Mutating a nanobody against a Microbacterium NIPSNAP family protein

The starting design is a nanobody (VHH) that sits against a helix and adjoining loop of a NIPSNAP family protein from an unclassified Microbacterium. The structures here, and the outcomes judged from them, are all computed rather than measured.

Target, possibly one domain of the full protein: MITCVVTYTVDPVRIEAFEEFAQAWMELVSRHGGIHHGYFLPSEGKSDEALALFTFPSFADYETYRERFGIDPEFIAADRIRDDSGCVIRYERTFMRPLLPDTAL

Starting nanobody: QVQLQESGGGLVQAGGSLRLSCAASGTPLSLRTNGWYRQAPGKERELVAGISPGGFTSYADSVKSRFTISRDNAKNTVYLQMNSLKPEDTAVYYCAAKDYGDPKWAYWGQGTQVTVSS

Predicted complex (target, then binder):
């Protein structure tokens, strides 16, 4: 199993658009072979950092999910929420081996 | 330097067929997501068909079952087979490619005109 950790720098005045983007992407990951552990939004501390975590059975399954980017209509629609609003300033992606509790999230 | 060159456009009667070609130089298309866009006068540019590095294909609803995208890795060329052409398919057709990690379509051809007469 492989977990994708995405760290976002978000525009705080556009957080509602980021939430819409996040809702769409949680559904896309779940429909395309992943388990989404959720988005974690600013509360106390930095106002512009967000985190997402989701897990695939393998890098091969992750790559199958990635094949749809830019050409699948649902993925394009989700990207437009981000791109039209400018809610994401930048992001970084890191892949990690998960160690999760049996009843986690 | 990456270049995309479309060919195969022209004038065709409704119900006819055309095959568009997009030959690339300077990069392997097989490592990128490739797409065909079209733009009719006064309309927004739209993605017509796409093919991923692993061979996943996607189509706009308006062309589904009539158009087929394919790639020949040995020739570094992407094709769009257009069957059962309609007057509403009249547009400039653009070949495009994007990097795996880039949200933007980084490379574009000059376009080729397709005109479907009634």
């Amino acid at each position: 199993m492989i977990t994708c950790v995405v760290t976002y720098t978000v525009d705080p005045v556009r957080i509602e658009a980021f939430e819409e983007f996040a809702q769409a992407w949680m559904e896309l990951v779940s429909r395309h072979g992943g388990i989404h552990h959720g988005y974690f939004l600013p509360s106390e501390g930095k106002s512009d950092e967000a985190l997402a975590l989701f897990t695939f059975p393998s890098f091969a399954d992750y790559e199958t999910y990635r094949e749809r980017f830019g050409i699948d209509p649902e993925f394009i629609a989700a990207d437009r929420i981000r791109d039209d609003s400018g809610c994401v300033i930048r992001y970084e992606r890191t892949f990690m081996r998960p160690l999760l509790p049996d009843t986690a999230l | 330097q990456v270049q995309l060159q479309e060919s195969g456009g022209g004038l065709v009667q409704a119900g006819g067929s055309l095959r568009l070609s997009c030959a690339a130089s300077g990069t392997p298309l097989s490592l990128r997501t490739n797409g065909w866009y079209r733009q009719a006068p006064g309309k927004e540019r739209e993605l017509v068909a796409g093919i991923s590095p692993g061979g996943f294909t996607s189509y706009a609803d308006s062309v589904k079952s009539r158009f087929t995208i394919s790639r020949d890795n040995a020739k570094n060329t992407v094709y769009l087979q257009m069957n059962s052409l309609k007057p509403e398919d009249t547009a400039v057709y653009y070949c495009a490619a994007k990097d795996y990690g880039d949200p933007k379509w980084a490379y574009w051809g000059q376009g080729t005109q397709v005109t479907v007469s009634s």

Numbering runs sequentially along each chain, without an antibody scheme. The target's loop residue Ile71 is surrounded by the nanobody's Thr33 (CDR1), Leu47 (framework), Phe56 and Ser58 (CDR2), and Trp105 (CDR3). Nearby, the target's helical Glu67 takes hydrogen bonds from the nanobody's Ser52 and Gly54 backbone, while Tyr100 in CDR3 reaches the target's Glu63 and Arg66. Each design is made from the current lead and compared with it, beginning with this one.

1. Ser58→Arg changes a CDR2 residue that rests against the target's Ile71 and hydrogen bonds to its backbone. The mutation is expected to reduce affinity sharply, so the starting design remains the lead. No reliable binding pose emerges. A long, charged arginine probably cannot fit where a short hydroxyl meets the target's main chain.

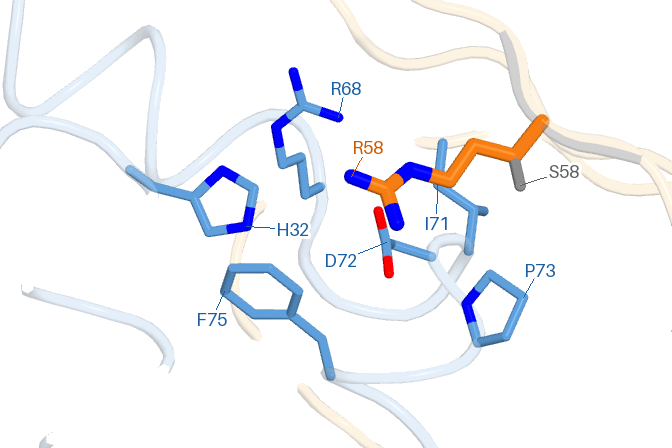
Ser58→Arg overlaid on the lead's pose near target Ile71, Asp72 and Pro73, with the old side chain gray, the new one orange and target residues blue. Here and below, any dashes link polar atoms that lie close in one sampled model; the discussion ignores those that don't recur across predictions.

2. This design combines Phe56→Tyr and Thr57→Ile in CDR2 with Pro103→Phe in CDR3. Phe56 lies against the target's Glu67, Arg68 and Ile71, Thr57 has no lasting contact, and Pro103 only grazes the target's Arg82. Together they are expected to enhance affinity, and all three carry forward. Tyr56 keeps the ring's contacts and adds a hydrogen bond to the target's Asp72, Phe103 meets the target's strand residue Tyr91, and Ile57 stays off the interface. The new contacts plausibly outweigh Tyr100 losing its Glu63 contacts and its packing against Arg66, though no mutation can be credited individually.

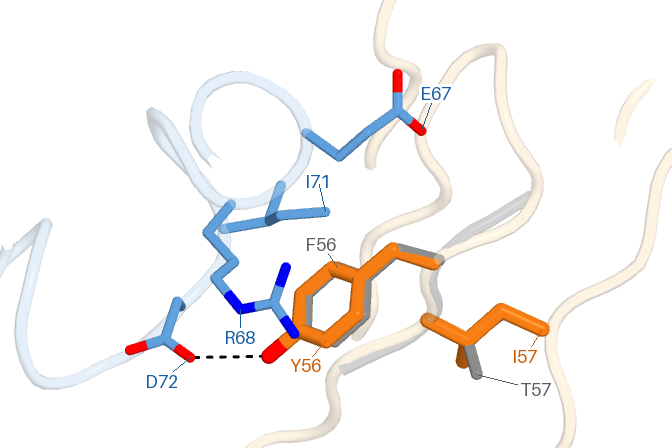
Phe56→Tyr and Thr57→Ile with target Glu67, Arg68, Ile71 and Asp72.

3. Gly50→Asp, Ile51→Phe and Ser58→Pro all fall in CDR2. Gly50 and Ile51 just brush the target's Ile71, while Ser58 bonds to its backbone. Expected affinity drops steeply, and design 2 stays the current lead. The complex cannot be modelled with confidence. Proline removes the hydroxyl and aspartate brings charge close to a hydrophobic side chain, so either could be responsible, as could the bulkier phenylalanine.

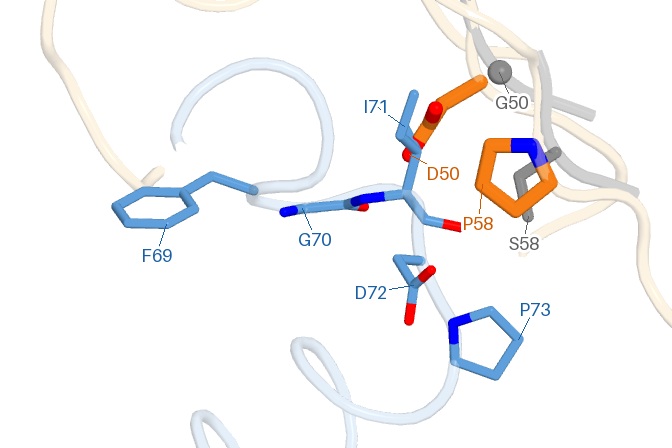
Ser58→Pro and Gly50→Asp overlaid on the lead's pose, beside the target loop from Phe69 to Pro73.

4. Next come Tyr56→Ile, Ser58→Gly and Gly101→Asp. Tyr56 spans the target's Glu67, Arg68, Ile71 and Asp72, Ser58 holds the Ile71 backbone, and Gly101 in CDR3 skims the target's Arg66 and Arg93. The set is expected to reduce affinity greatly and is dropped. There is no dependable pose to inspect, but removing both the ring and the serine hydroxyl probably leaves CDR2 with little grip on the target loop.

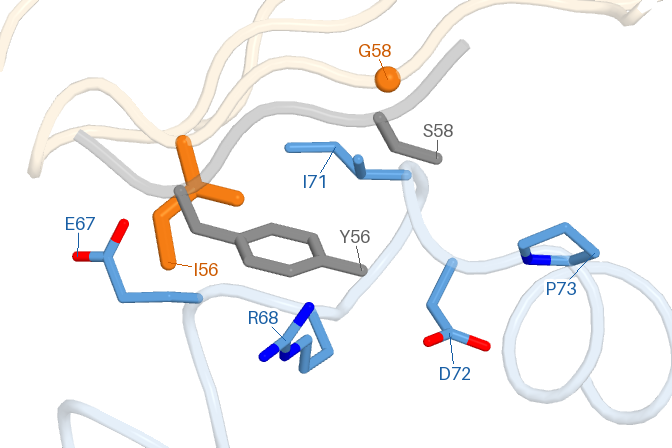
Tyr56→Ile and Ser58→Gly with target Glu67, Arg68, Ile71 and Asp72.

5. Gly101→Arg puts a long side chain on the CDR3 position that lightly contacts the target's Arg66 and Arg93. Expected affinity is essentially unchanged, and the lead keeps glycine. Arg101 lies against Arg66 and makes a backbone hydrogen bond with it, and the nanobody's Tyr100 regains its packing there. The added contact may be offset by bringing positive charges together.

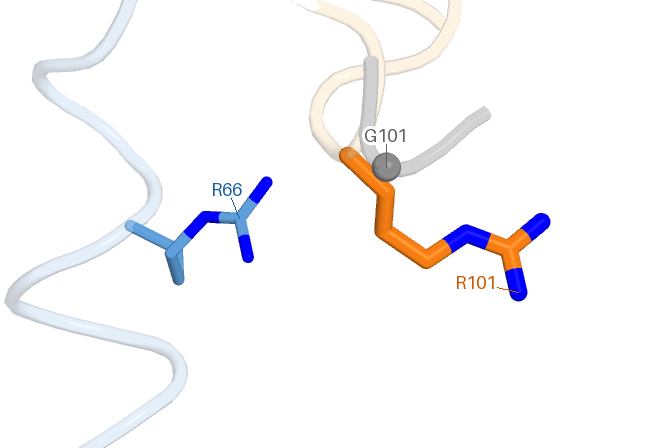
Gly101→Arg beside target Arg66.

6. Ser58→Trp swaps the serine bonded to the target's Ile71 backbone for the largest aromatic side chain. A large reduction in affinity is expected, and the mutation is discarded. As with arginine, no convincing pose is found. Since both charged and neutral bulk fare badly, crowding and loss of the serine's hydrogen bond are the likely common causes.

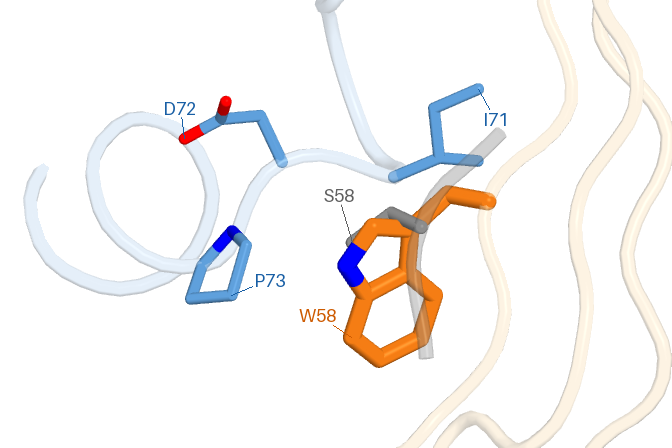
Ser58→Trp with target Ile71, Asp72 and Pro73.

7. Tyr56→Ile and Gly101→Asp now appear with Phe103→Pro. In the lead, Tyr56 covers the target's Glu67, Arg68, Ile71 and Asp72, Gly101 skims its Arg66 and Arg93, and Phe103 contacts its Tyr91. This combination is expected to reduce affinity, so design 2 stands. Ile56 touches only the target's Thr64 and Arg68, Pro103 has no steady partner, and the nanobody's Thr33 leaves Ile71. Asp101 gains a salt bridge and backbone hydrogen bond with Arg66, apparently too little compensation. The milder loss than in design 4 hints that keeping Ser58 matters, although position 103 also differs.

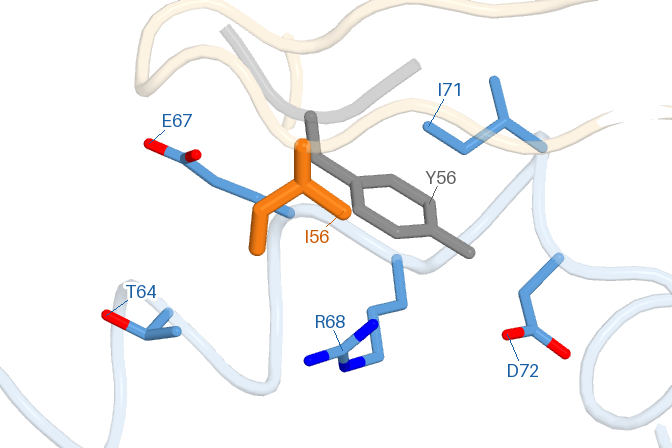
Tyr56→Ile with target Thr64, Glu67, Arg68, Ile71 and Asp72.

8. Asn34→Thr alters a CDR1 residue that has only glancing contact with the target's Ile71. It is expected to enhance affinity, making this design the current lead. Thr34 itself has no steady target contact. The gains appear in CDR3, where the Gly101 backbone hydrogen bonds to the target's Arg93 and Asp102 settles against the target's Phe69. Threonine may help position CDR3 indirectly, but the contacts do not show how.

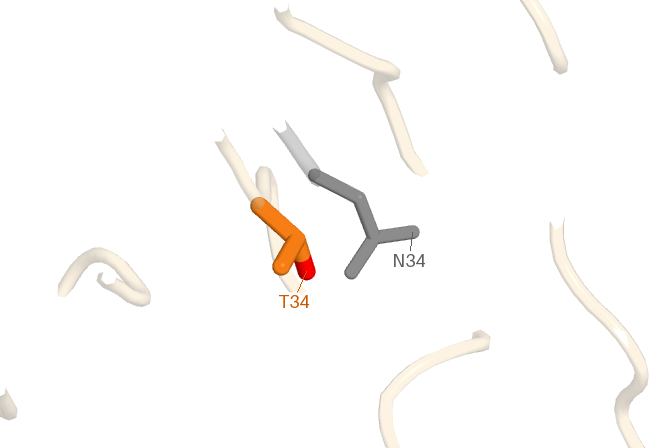
Asn34→Thr, with no target residue close enough to be drawn.

9. Tyr56→Lys replaces the ring that covers the target's Glu67, Arg68 and Ile71, along with the hydroxyl bonded to Asp72. On its own, this mutation is expected to reduce affinity severely, and Tyr56 stays. No trustworthy pose results. Lysine might seem suited to the two acidic residues, but it lacks a flat packing surface and would also sit near Arg68.

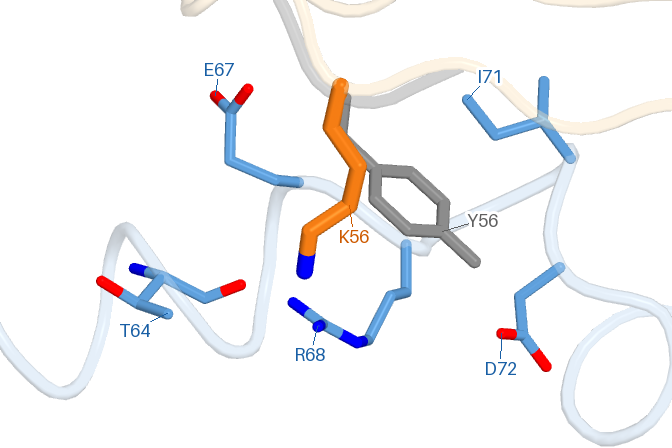
Tyr56→Lys overlaid on the lead's pose, with target Glu67, Arg68, Ile71 and Asp72.

10. Ser52→Lys and Pro53→Tyr in CDR2 accompany Asp102→Glu in CDR3. Ser52 hydrogen bonds to the target's Glu67, which Pro53 grazes, and Asp102 forms a salt bridge with the target's Arg66 while touching Phe69. Expected affinity falls far below that of design 8, which remains the lead. The nanobody has no well-defined placement. All three side chains grow, so crowding against the target helix is plausible, though the effects cannot be separated.

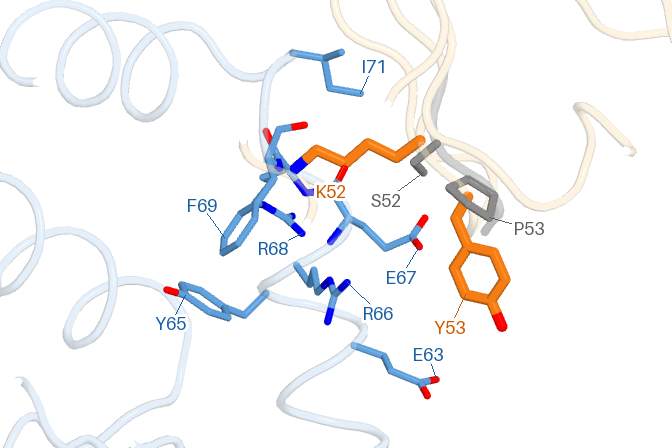
Pro53→Tyr and Ser52→Lys overlaid on the lead's pose, near target Arg66, Glu67 and Arg68.

11. The mutations here are Tyr56→Gln, Gly101→Asp and Trp105→His. Tyr56 spans the target's Glu67, Arg68, Ile71 and Asp72, the Gly101 backbone bonds to its Arg66 and Arg93, and Trp105 leans on its Gly70 and Ile71. They are expected to reduce affinity substantially, and none is kept. Gln56 only hydrogen bonds to Arg68, Asp101 moves to the target's Tyr91, and His105 has no stable contact. The nanobody's Thr33 slips from Ile71 to Gly70, and backbone hydrogen bonds appear to the target's Arg80 and Tyr91. These new polar contacts seem a poor exchange for the packing around Ile71.

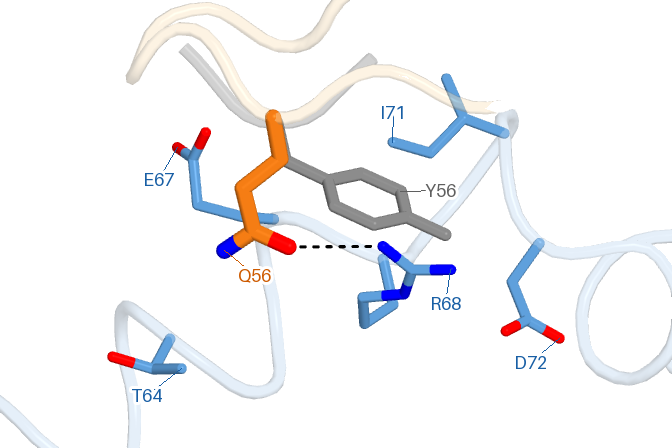
Tyr56→Gln with target Glu67, Arg68, Ile71 and Asp72.

12. Gly50→Ile adds a branched hydrophobic side chain where CDR2 just brushes the target's Ile71. The design is expected to reduce affinity heavily and is set aside. It yields no credible pose. Pairing isoleucines sounds attractive, but glycine's lack of a side chain may be what leaves room for the target loop, which would also fit the aspartate in design 3.

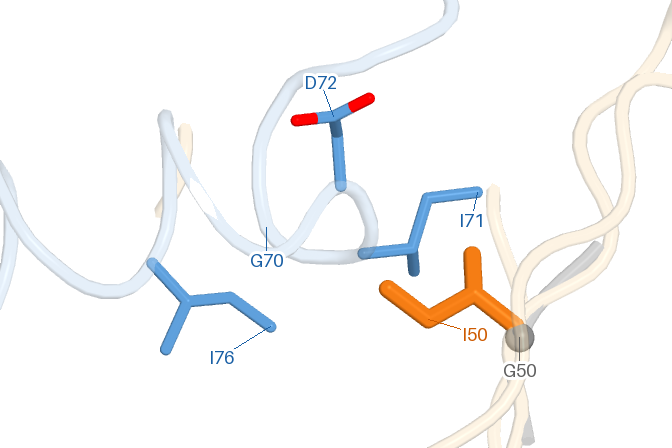
Gly50→Ile overlaid on the lead's pose, with target Gly70, Ile71, Asp72 and Ile76.

13. This design carries Tyr56→Ser, Asp102→Glu and Phe103→Asp. Tyr56 covers the target's Glu67, Arg68, Ile71 and Asp72, Asp102 pairs with its Arg66 and touches Phe69, and Phe103 now lies along its Tyr91, Glu92 and Arg93. A steep loss of affinity is expected, leaving the current lead in place. The binding mode cannot be reliably predicted. Stripping aromatic surface from both CDR2 and CDR3 is a likely cause, and the longer acid at 102 may contribute.

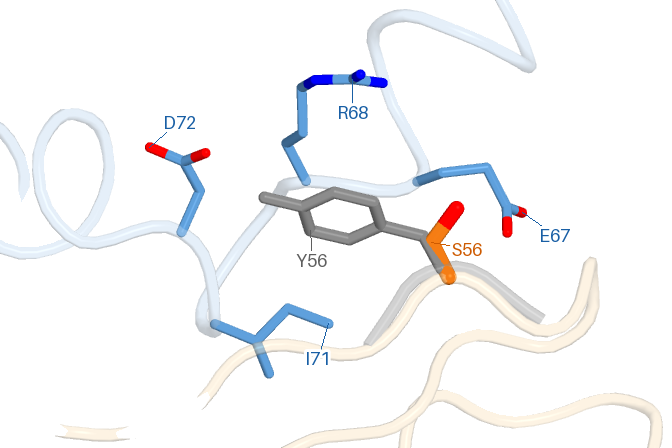
Tyr56→Ser overlaid on the lead's pose, with target Glu67, Arg68, Ile71 and Asp72.

14. Pro53→Gly joins Tyr100→Ile and Phe103→Leu. Pro53 grazes the target's Glu67, Tyr100 has a backbone hydrogen bond with its Arg66, and Phe103 rests on its strand from Tyr91 to Arg93. The trio is expected to reduce affinity and does not carry forward. Gly53 and Ile100 make only faint contact, while Leu103 touches the target's Arg82 and Tyr91. The nanobody's Gly101 loses its bond to Arg93, and Asp102 loses both Arg66 and Phe69. This suggests that one or both CDR3 rings help hold their neighbours in position.

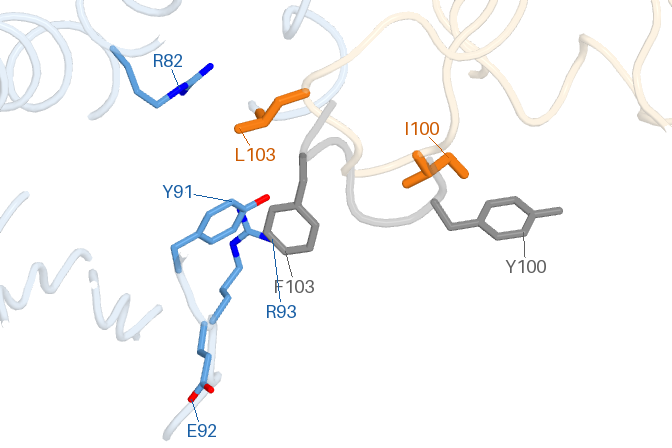
Phe103→Leu and Tyr100→Ile with target Arg82, Tyr91, Glu92 and Arg93.

15. Ser52→Asn modestly enlarges the CDR2 residue that touches and hydrogen bonds to the target's Glu67. Affinity is expected to fall sharply, so the lead is unchanged. No pose is predicted with confidence. Asparagine can also donate hydrogen bonds, which points to size or geometry as the difficulty, consistent with the lysine in design 10.

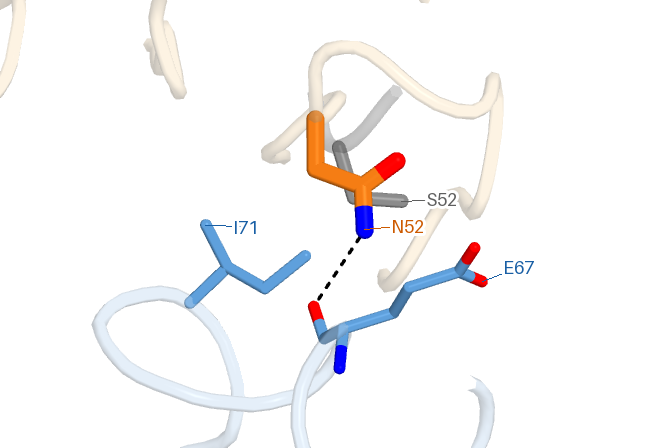
Ser52→Asn with target Glu67 and Ile71.

16. Asp102→Thr neutralizes the CDR3 residue that forms a salt bridge with the target's Arg66 and contacts Phe69. This is expected to reduce affinity, and aspartate is retained. Thr102 finds no steady partner, the nanobody's Gly101 loses its backbone bonds to Arg66 and Arg93, and Trp105 leaves the target's Gly70. The salt bridge probably anchors this whole stretch of CDR3.

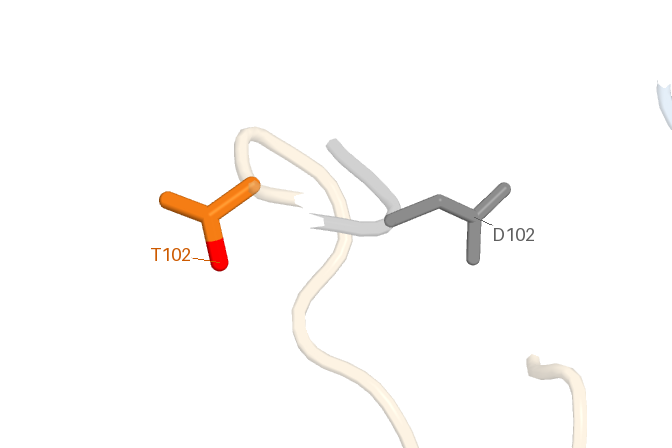
Asp102→Thr, with the previous nanobody overlaid on the new pose and no target residue close enough to be drawn.

17. Ser52→Ala removes the hydroxyl that hydrogen bonds to the target's Glu67. The mutation is expected to enhance affinity and is kept. Ala52 still touches Glu67, which gains hydrogen bonds from the backbone of the nanobody's Gly55 and Tyr56. A smaller side chain may let the glutamate nestle into the CDR2 turn, which would also explain why asparagine fares poorly.

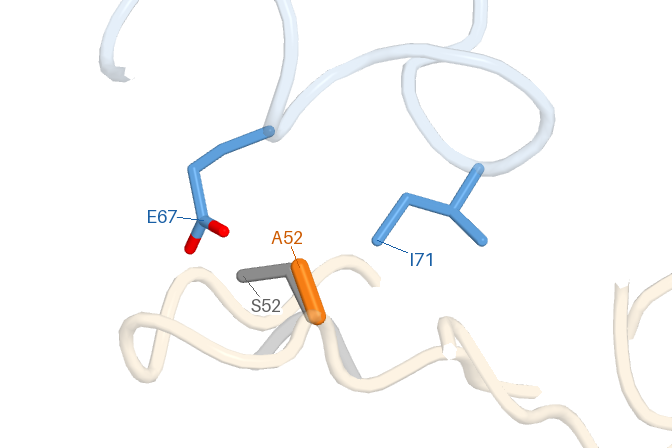
Ser52→Ala with target Glu67 and Ile71.

Design 17 is the best overall, with a confidently modelled interface and much higher expected affinity than the start. It carries Asn34→Thr, Ser52→Ala, Phe56→Tyr, Thr57→Ile and Pro103→Phe.

Final nanobody: QVQLQESGGGLVQAGGSLRLSCAASGTPLSLRTTGWYRQAPGKERELVAGIAPGGYISYADSVKSRFTISRDNAKNTVYLQMNSLKPEDTAVYYCAAKDYGDFKWAYWGQGTQVTVSS

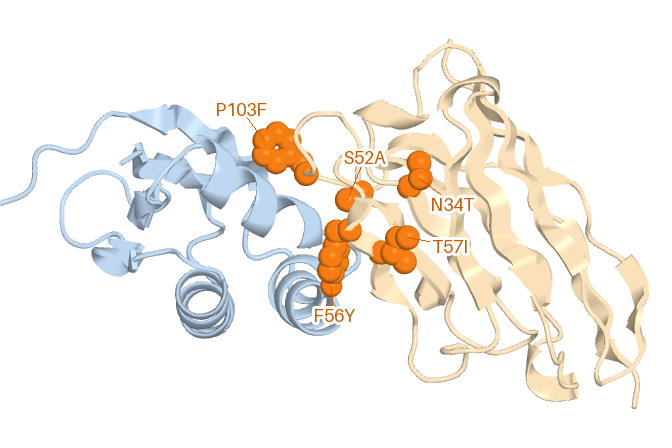
The final complex, with the target pale blue, the nanobody pale orange and side chains that differ from the start as orange spheres.

For this target, the predictions favor enclosing its Ile71 with the nanobody's Thr33, Leu47, Tyr56 and Trp105, with Gly50 leaving room and Ser58 bonding to the target backbone. Position 56 suits an aromatic ring, and tyrosine also reaches the target's Asp72. The target's Glu67 is best met by the backbone of nanobody residues 54 to 56, with a small alanine at 52.

In CDR3, they favor Asp102 against the target's Arg66, backbone hydrogen bonds from Tyr100 and Gly101, and Phe103 against the target's Tyr91 and Arg93, although the evidence for that ring comes only from combined mutations. Thr34 seems to help indirectly. The framework's Glu44 also pairs with the target's Arg80 in the final model, but its contribution is untested.

The predictions argue against adding bulk at nanobody positions 50, 52 or 58, removing the ring at 56, neutralizing 102, or trading the packing around the target's Ile71 for scattered polar contacts.